Researcher: An arginine on one helix of the target, a DUF5615 family PIN-like protein from an Acidobacteriaceae bacterium, lies against several side chains of a 79-residue minibinder.

The target sequence is: MKLLFDANLSPRLVDKLLDLFPDSIHLFDLPLPRKAPDQVIWSYAKHNGYSIITTDGDDYPPLTRRYGPPPQVILLESWRYPTKLALELIRANAILIAEFSATSGGLLILRA

The starting binder is: MVAKELLVRLLIKEKDGEEFEVDILVKEYENGALEQTVLDEESRRRVPPEFGRKIRKKIREAVDNSDSDVFKTTLNISN

A model of the two together, with the target as the first chain:
């Protein structure tokens, strides 16, 4: 399972999760303009086999709800996550995230 | 482990008086995570993106308040 980390999450999460999600990438490392519209990034994820992980319920979740997965979206539902808490939440739910990847579900919402 | 699974049947009422239904399969896991799947492709495309927060709120309410396998609720886009 490959994750695409949204801009609101630290790029360091890619390295800190290499043991669980080794093929993941951060939005800033994509071959796309830094200010690419959400729809362009969403389409990139779809065509390149990424699931999107974000803290913003209004950027990618509506696109997957409207057009269906792929890509699937994982939402860290909170006000703001320091990188350490986001890492802990993702690690605590790694099995569930892997199981979700095998479903036709569009959105998985994780809570601390 | 899935602690609760229900079908949320959301009746959408638009400003022009049109109505349509959206069926959302919702799974709540024991740790509180929620999985959501919109079942009907045509209805899915009619939902305006800006109502995502209202939909998530209605789903949370349905999960918290329902003892049944099906929960019906209404979302007024114009309200």
């Amino acid at each position: 399972m490959k994750l695409l980390f949204d801009a609101n999450l630290s790029p360091r999460l890619v390295d800190k999760l290499l043991d669980l999600f080794p093929d993941s990438i951060h939005l800033f490392d994509l071959p796309l303009p830094r200010k690419a519209p959400d729809q362009v990034i969403w389409s990139y994820a779809k065509h390149n086999g990424y699931s999107i992980i974000t803290t913003d319920g209004d950027d990618y979740p509506p696109l997957t709800r409207r057009y269906g997965p792929p890509p699937q979206v994982i939402l860290l539902e909170s006000w703001r996550y320091p990188t350490k808490l986001a890492l802990e939440l993702i690690r605590a739910n790694a099995i569930l995230i892997a199981e979700f990847s095998a479903t036709s579900g569009g959105l998985l919402i994780l809570r601390a | 482990m899935v602690a609760k699974e229900l079908l949320v049947r959301l009746l959408i009422k638009e400003k022009d008086g049109e109505e349509f239904e959206v069926d959302i399969l919702v799974k709540e896991y024991e740790n509180g995570a929620l999985e959501q799947t919109v079942l009907d492709e045509e209805s899915r495309r009619r939902v305006p993106p800006e109502f995502g927060r209202k939909i998530r709120k209605k789903i949370r309410e349905a999960v918290d308040n329902s003892d049944s396998d099906v929960f019906k609720t209404t979302l007024n886009i114009s309200n």

How does the binder sit around it?

Modeller: That arginine is target R65. The binder's helices lie by R65 and R66, while its third strand pairs with the target's strand at G106 to I109. All structures and binding outcomes here are computed predictions, not measurements. Each mutant is built on, and compared with, the incumbent, the best design so far.

Researcher: Binder Q36 makes backbone hydrogen bonds with target G106 and L107 and rests against L107. Is predicted binding stronger or weaker with Q36A?

Modeller: Weaker. Alanine keeps only the backbone bond to L107, suggesting that the longer side chain helps seat the strand.

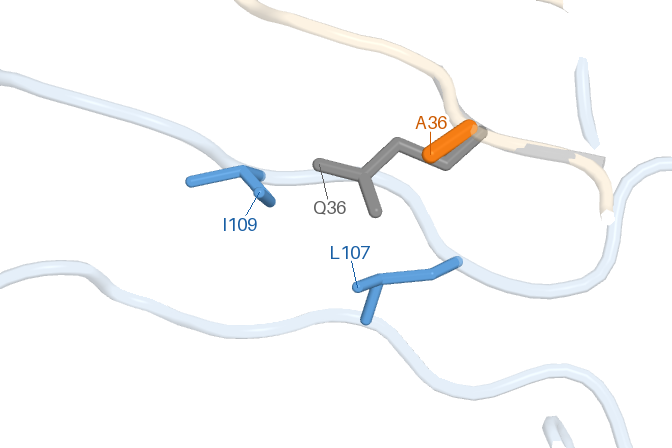
Q36A beside target L107 and I109, with the old side chain gray, the new one orange and target residues blue. Throughout, dashed lines are the polar contacts of just the one model drawn; the text follows the consensus of the predictions, so the two can differ.

Researcher: Will Q36L, at that same spot, let the binder engage more strongly?

Modeller: No, far less strongly, by prediction. No reliable pose emerges, so no contacts explain it. Leucine's branched shape may fit poorly.

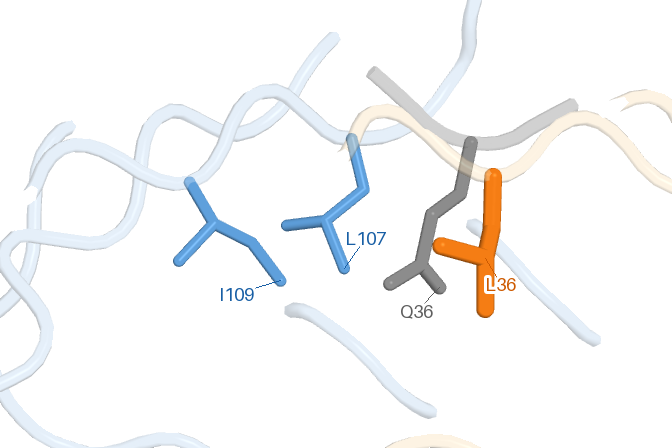
Q36L laid onto the earlier design's pose, near target L107 and I109.

Researcher: Binder E35 touches target F100 and hydrogen-bonds to T103, and binder R44 lies against target R65 and R66. How would you classify E35F, Q36M and R44W together?

Modeller: Strongly detrimental to predicted affinity. The binder's placement becomes uncertain, and no single mutation can be blamed.

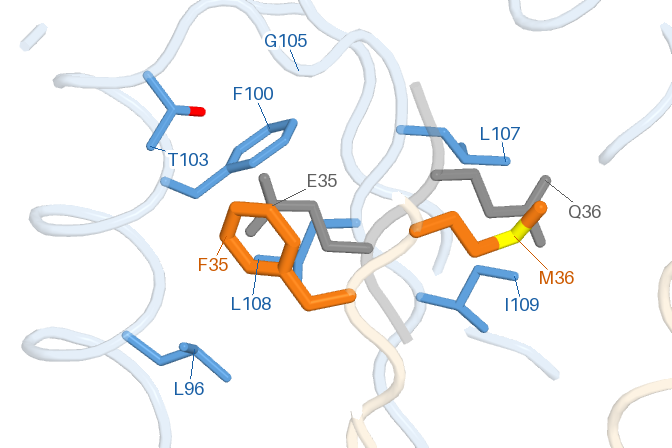
E35F and Q36M near target F100, T103, L107 and I109.

Researcher: Could E35L alone, at that F100 and T103 contact, cost the binder some grip?

Modeller: No, the modelled grip tightens, and this becomes the incumbent. Leucine gives up the hydrogen bond but stays against F100, whose ring probably prefers a hydrocarbon to a carboxylate. Binder R60 also gains a salt bridge with target E77.

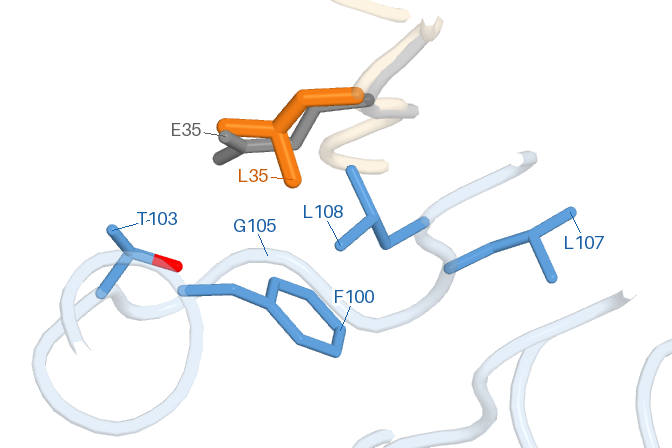
E35L near target F100, T103 and L108.

Researcher: Binder L34 pairs its backbone with target I109, T37 touches target G105, and R53 forms a salt bridge with target D58. Stronger or weaker with L34M, T37S and R53L?

Modeller: Much weaker, as predicted. Methionine adds side-chain contact with I109, but serine only grazes G105 and leucine cannot pair with D58's charge. Either loss could matter.

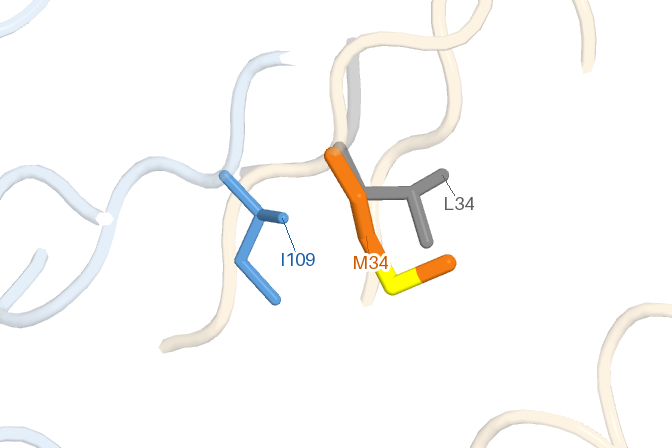
L34M beside target I109.

Researcher: Will Q36A, at target L107, strengthen engagement alongside E50G and I59L, two binder helix positions without steady target contact?

Modeller: No, predicted binding is far weaker. Alanine keeps the backbone bonds but loses the side-chain contact with L107, and binder R56 loses its salt bridge with target D58. The other two positions still make no steady contact, and their share is unclear.

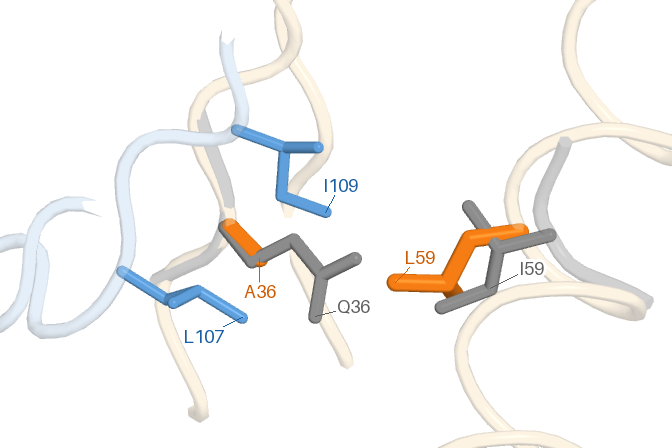
Q36A and I59L with target L107 and I109.

Researcher: Then classify E50G alone, at that noncontacting position.

Modeller: Detrimental in the prediction. Contacts don't explain it, though glycine's flexibility may destabilize the helix.

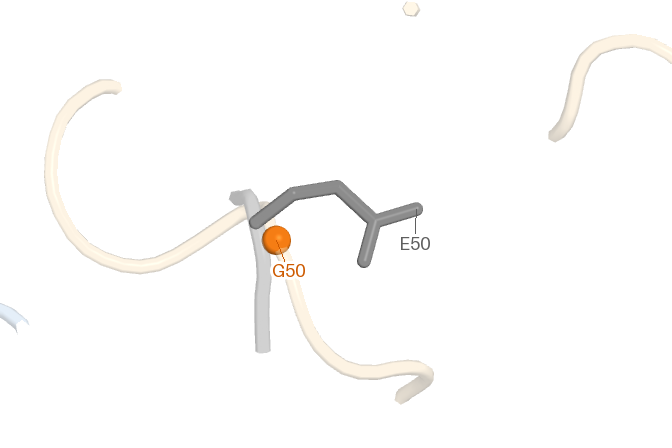
E50G, with no target residue close enough to draw.

Researcher: Binder Q36 rests on target L107, R44 on target R65, R66 and G68, and R45 makes a backbone hydrogen bond to R66. Could Q36F, R44L and R45E cost grip?

Modeller: Yes, the predicted grip loosens greatly, leaving no trustworthy pose. That echoes the earlier large hydrophobic residues at 36, but the three mutations cannot be separated.

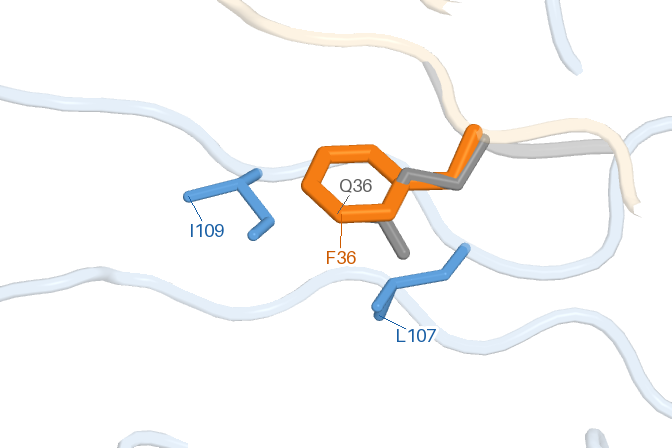
Q36F near target L107 and I109.

Researcher: Binder L35 touches target F100. R60 pairs with target E77 and lies against R111 despite their like charges, and D64 grazes R111. Stronger or weaker with L35V, R60Y and D64S?

Modeller: Predicted weaker. Valine still reaches F100, serine has no steady contact, and tyrosine hydrogen-bonds to E77 and touches target I109. That neutral bond may be a poor substitute for the salt bridge.

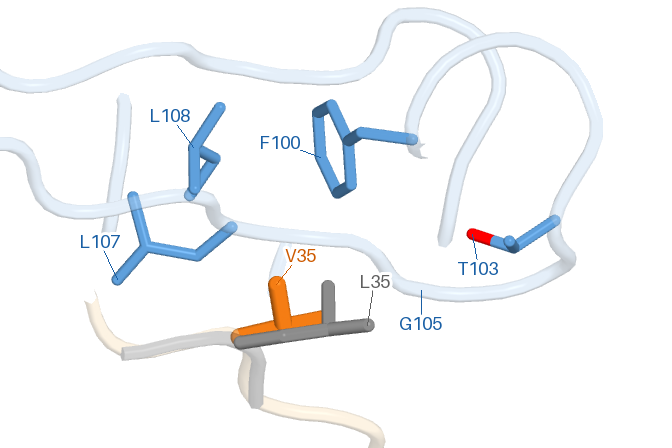
L35V near target F100, T103 and L108.

Researcher: Binder Y29 lies against target L96, while R44 and R45 meet the stretch around target R66. Will Y29F, R44M and R45W make it engage more strongly?

Modeller: No, much less strongly in the model. The old contacts persist and tryptophan adds one with target Y67, so contacts leave the drop unexplained.

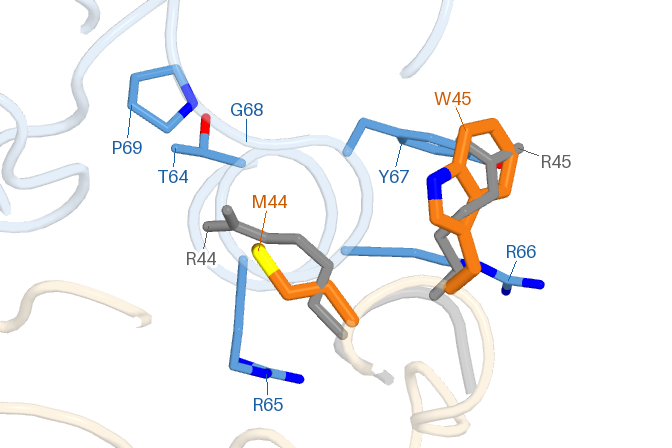
R44M and R45W along target R65, R66, Y67 and G68.

Researcher: How does R60L classify, replacing the binder arginine between target E77 and R111?

Modeller: Strongly detrimental, by prediction. Leucine hardly reaches either residue. The salt bridge apparently matters more than relief from the nearby positive charge.

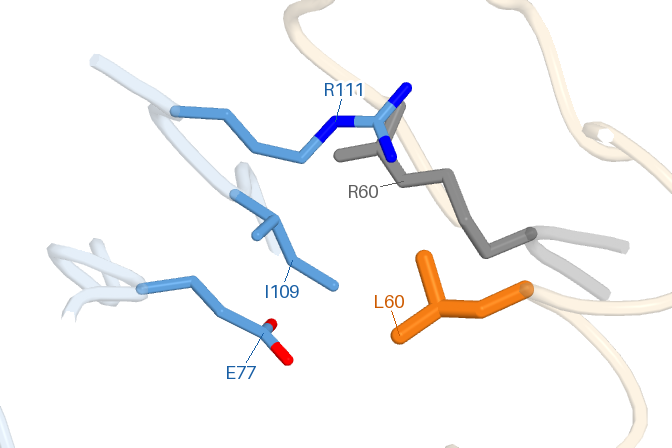
R60L near target E77, I109 and R111.

Researcher: Binder R45 and V47 both make backbone hydrogen bonds to target R66, and R60 has its E77 bridge. Could R45K, V47A and R60K cost grip?

Modeller: Yes, a great deal of the predicted grip. The backbone bonds survive, but K60 loses E77 while staying near target R111. Arginine's reach and broad charged tip may be needed, although this mutant doesn't isolate that.

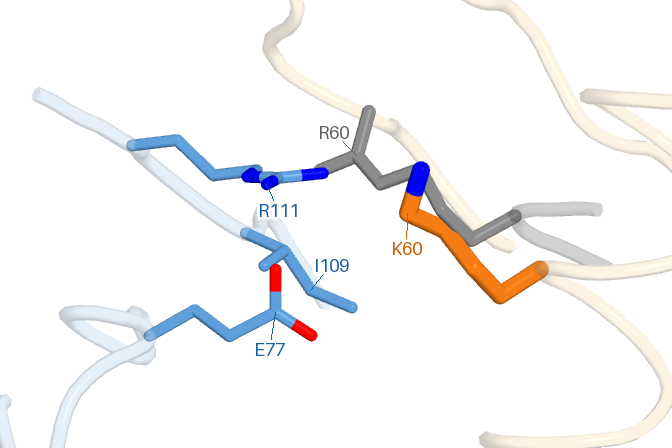
R60K near target E77, I109 and R111.

Researcher: Binder P48, in a loop, only brushes target R65 and R66. Stronger or weaker with P48A?

Modeller: Far weaker in the prediction. Alanine still brushes R66, so contacts say little. Proline may hold the loop in shape ahead of the second helix.

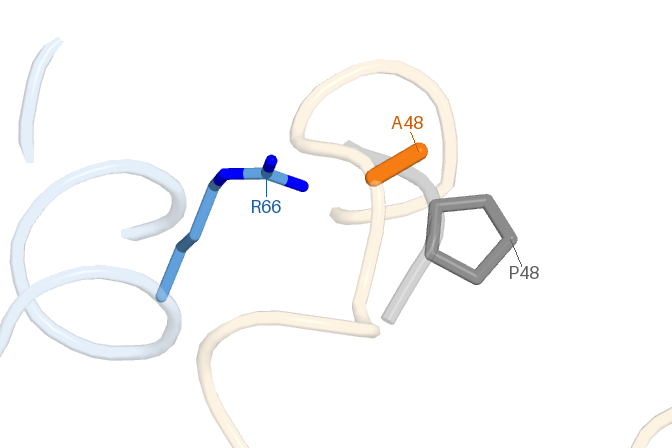
P48A beside target R66.

Researcher: Binder L34 pairs with target I109, V38 grazes target R65, and R56 hydrogen-bonds to target G57's backbone and bridges to D58. Will L34I, V38H and R56Q strengthen engagement?

Modeller: No, it is predicted to weaken. Isoleucine keeps the pairing and touches target R111, histidine lies against R65, and glutamine bonds to R65 instead of G57 and D58. Losing that charge pair is a plausible cause.

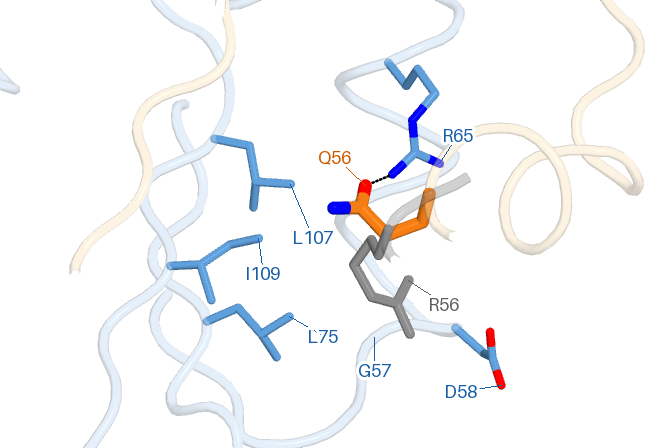
R56Q near target G57, D58 and R65.

Researcher: Binder P49 lightly touches target P62, R65 and R66, while binder D40 and A62 have no steady contact. Classify D40N, P49L and A62G together.

Modeller: Enhancing, in the prediction, and all three pass into the new incumbent. Leucine settles against target P62, L63 and R66, while the other two still lack steady contact. Covering that largely nonpolar patch is the likeliest reason, but no mutant isolates it.

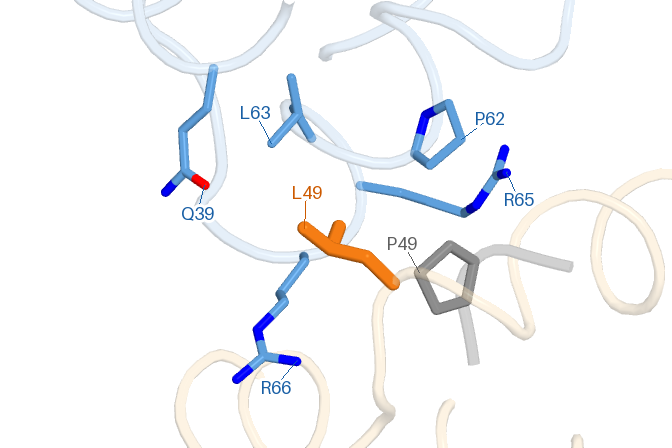
P49L near target P62, L63 and R66.

Researcher: Could L49F, on that same patch, cost grip?

Modeller: Yes, the modelled grip loosens. Phenylalanine keeps those neighbours and adds target Y67, but binder L34 loses side-chain contact with target I109, and binder R53 no longer rests on target D58. The larger ring may shift the binder.

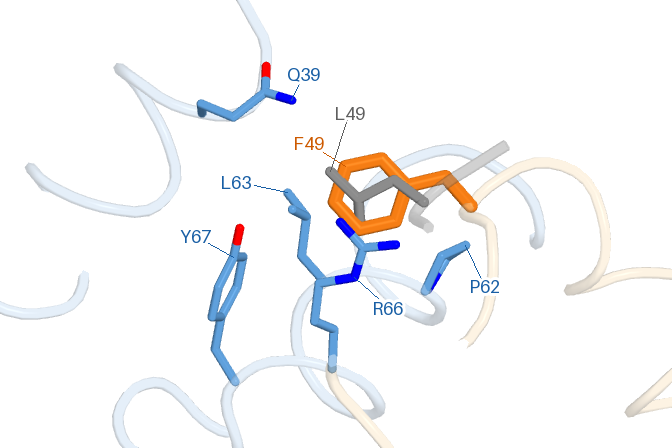
L49F near target P62, L63, R66 and Y67.

Researcher: Binder G52 makes a backbone hydrogen bond to target R65. Stronger or weaker with G52D?

Modeller: Neither; predicted binding is about equal, and the incumbent stays. Aspartate touches target P62 and forms a salt bridge with R65. Binder L34's side-chain contacts and V47's bond to target R66 disappear, perhaps cancelling the gain.

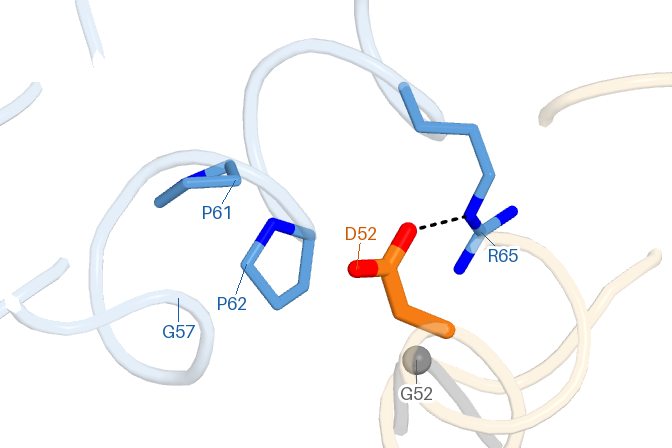
G52D near target P62 and R65.

Researcher: Binder Q36 rests on target L107, V38 on target R65, and E50 has no steady partner. Will Q36A, V38D and E50G let the binder engage more strongly?

Modeller: No, about as strongly in the model, so they are not kept. Alanine retains the backbone pairing, glycine makes no steady contact, and aspartate bridges to R65. Since Q36A and E50G each lowered predicted binding earlier, that bridge may compensate, though the incumbent has also changed.

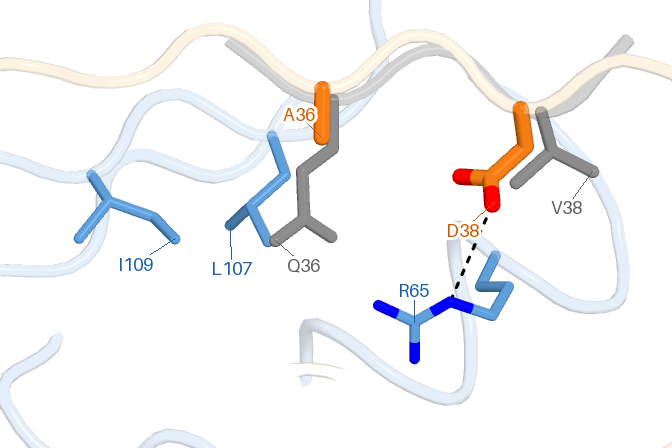
Q36A and V38D near target R65, L107 and I109.

Researcher: Which design comes out best overall?

Modeller: The one carrying E35L, D40N, P49L and A62G. It is predicted to bind far better than the start, with a confidently modelled interface.

Its sequence is: MVAKELLVRLLIKEKDGEEFEVDILVKEYENGALLQTVLNEESRRRVPLEFGRKIRKKIREGVDNSDSDVFKTTLNISN

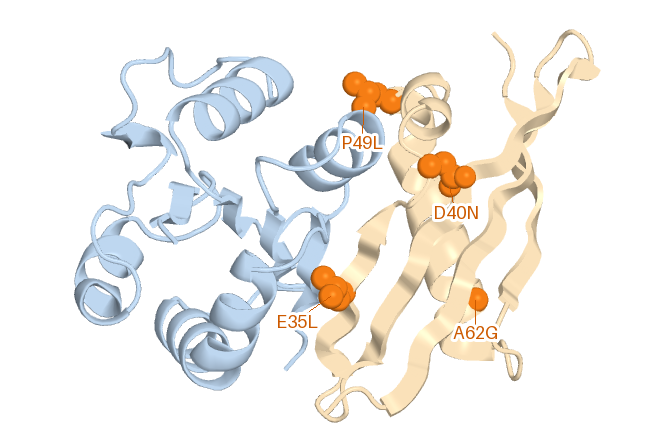
The final complex, with the target pale blue, the binder pale orange and side chains that differ from the start as orange spheres.

Researcher: So what does this target want from a binder?

Modeller: The predictions favor a strand that pairs through binder positions 34 and 36 with target I109, L107 and G106, keeping glutamine at 36. They favor leucine at 35 against target F100 and, less certainly, leucine at 49 against target P62 and L63. Arginine at binder 60 suits target E77, and the arginines at 53 and 56 probably suit target D58. Around target R65 and R66, they favor keeping the binder's backbone hydrogen bonds and P48, while mutants adding an acid beside R65 only break even.

They argue against large hydrophobic residues at binder 36, phenylalanine at 49, glycine alone at 50, and trading away the salt-bridging arginines. Mutants that put hydrophobic residues at 44 also fare badly, though always alongside other mutations.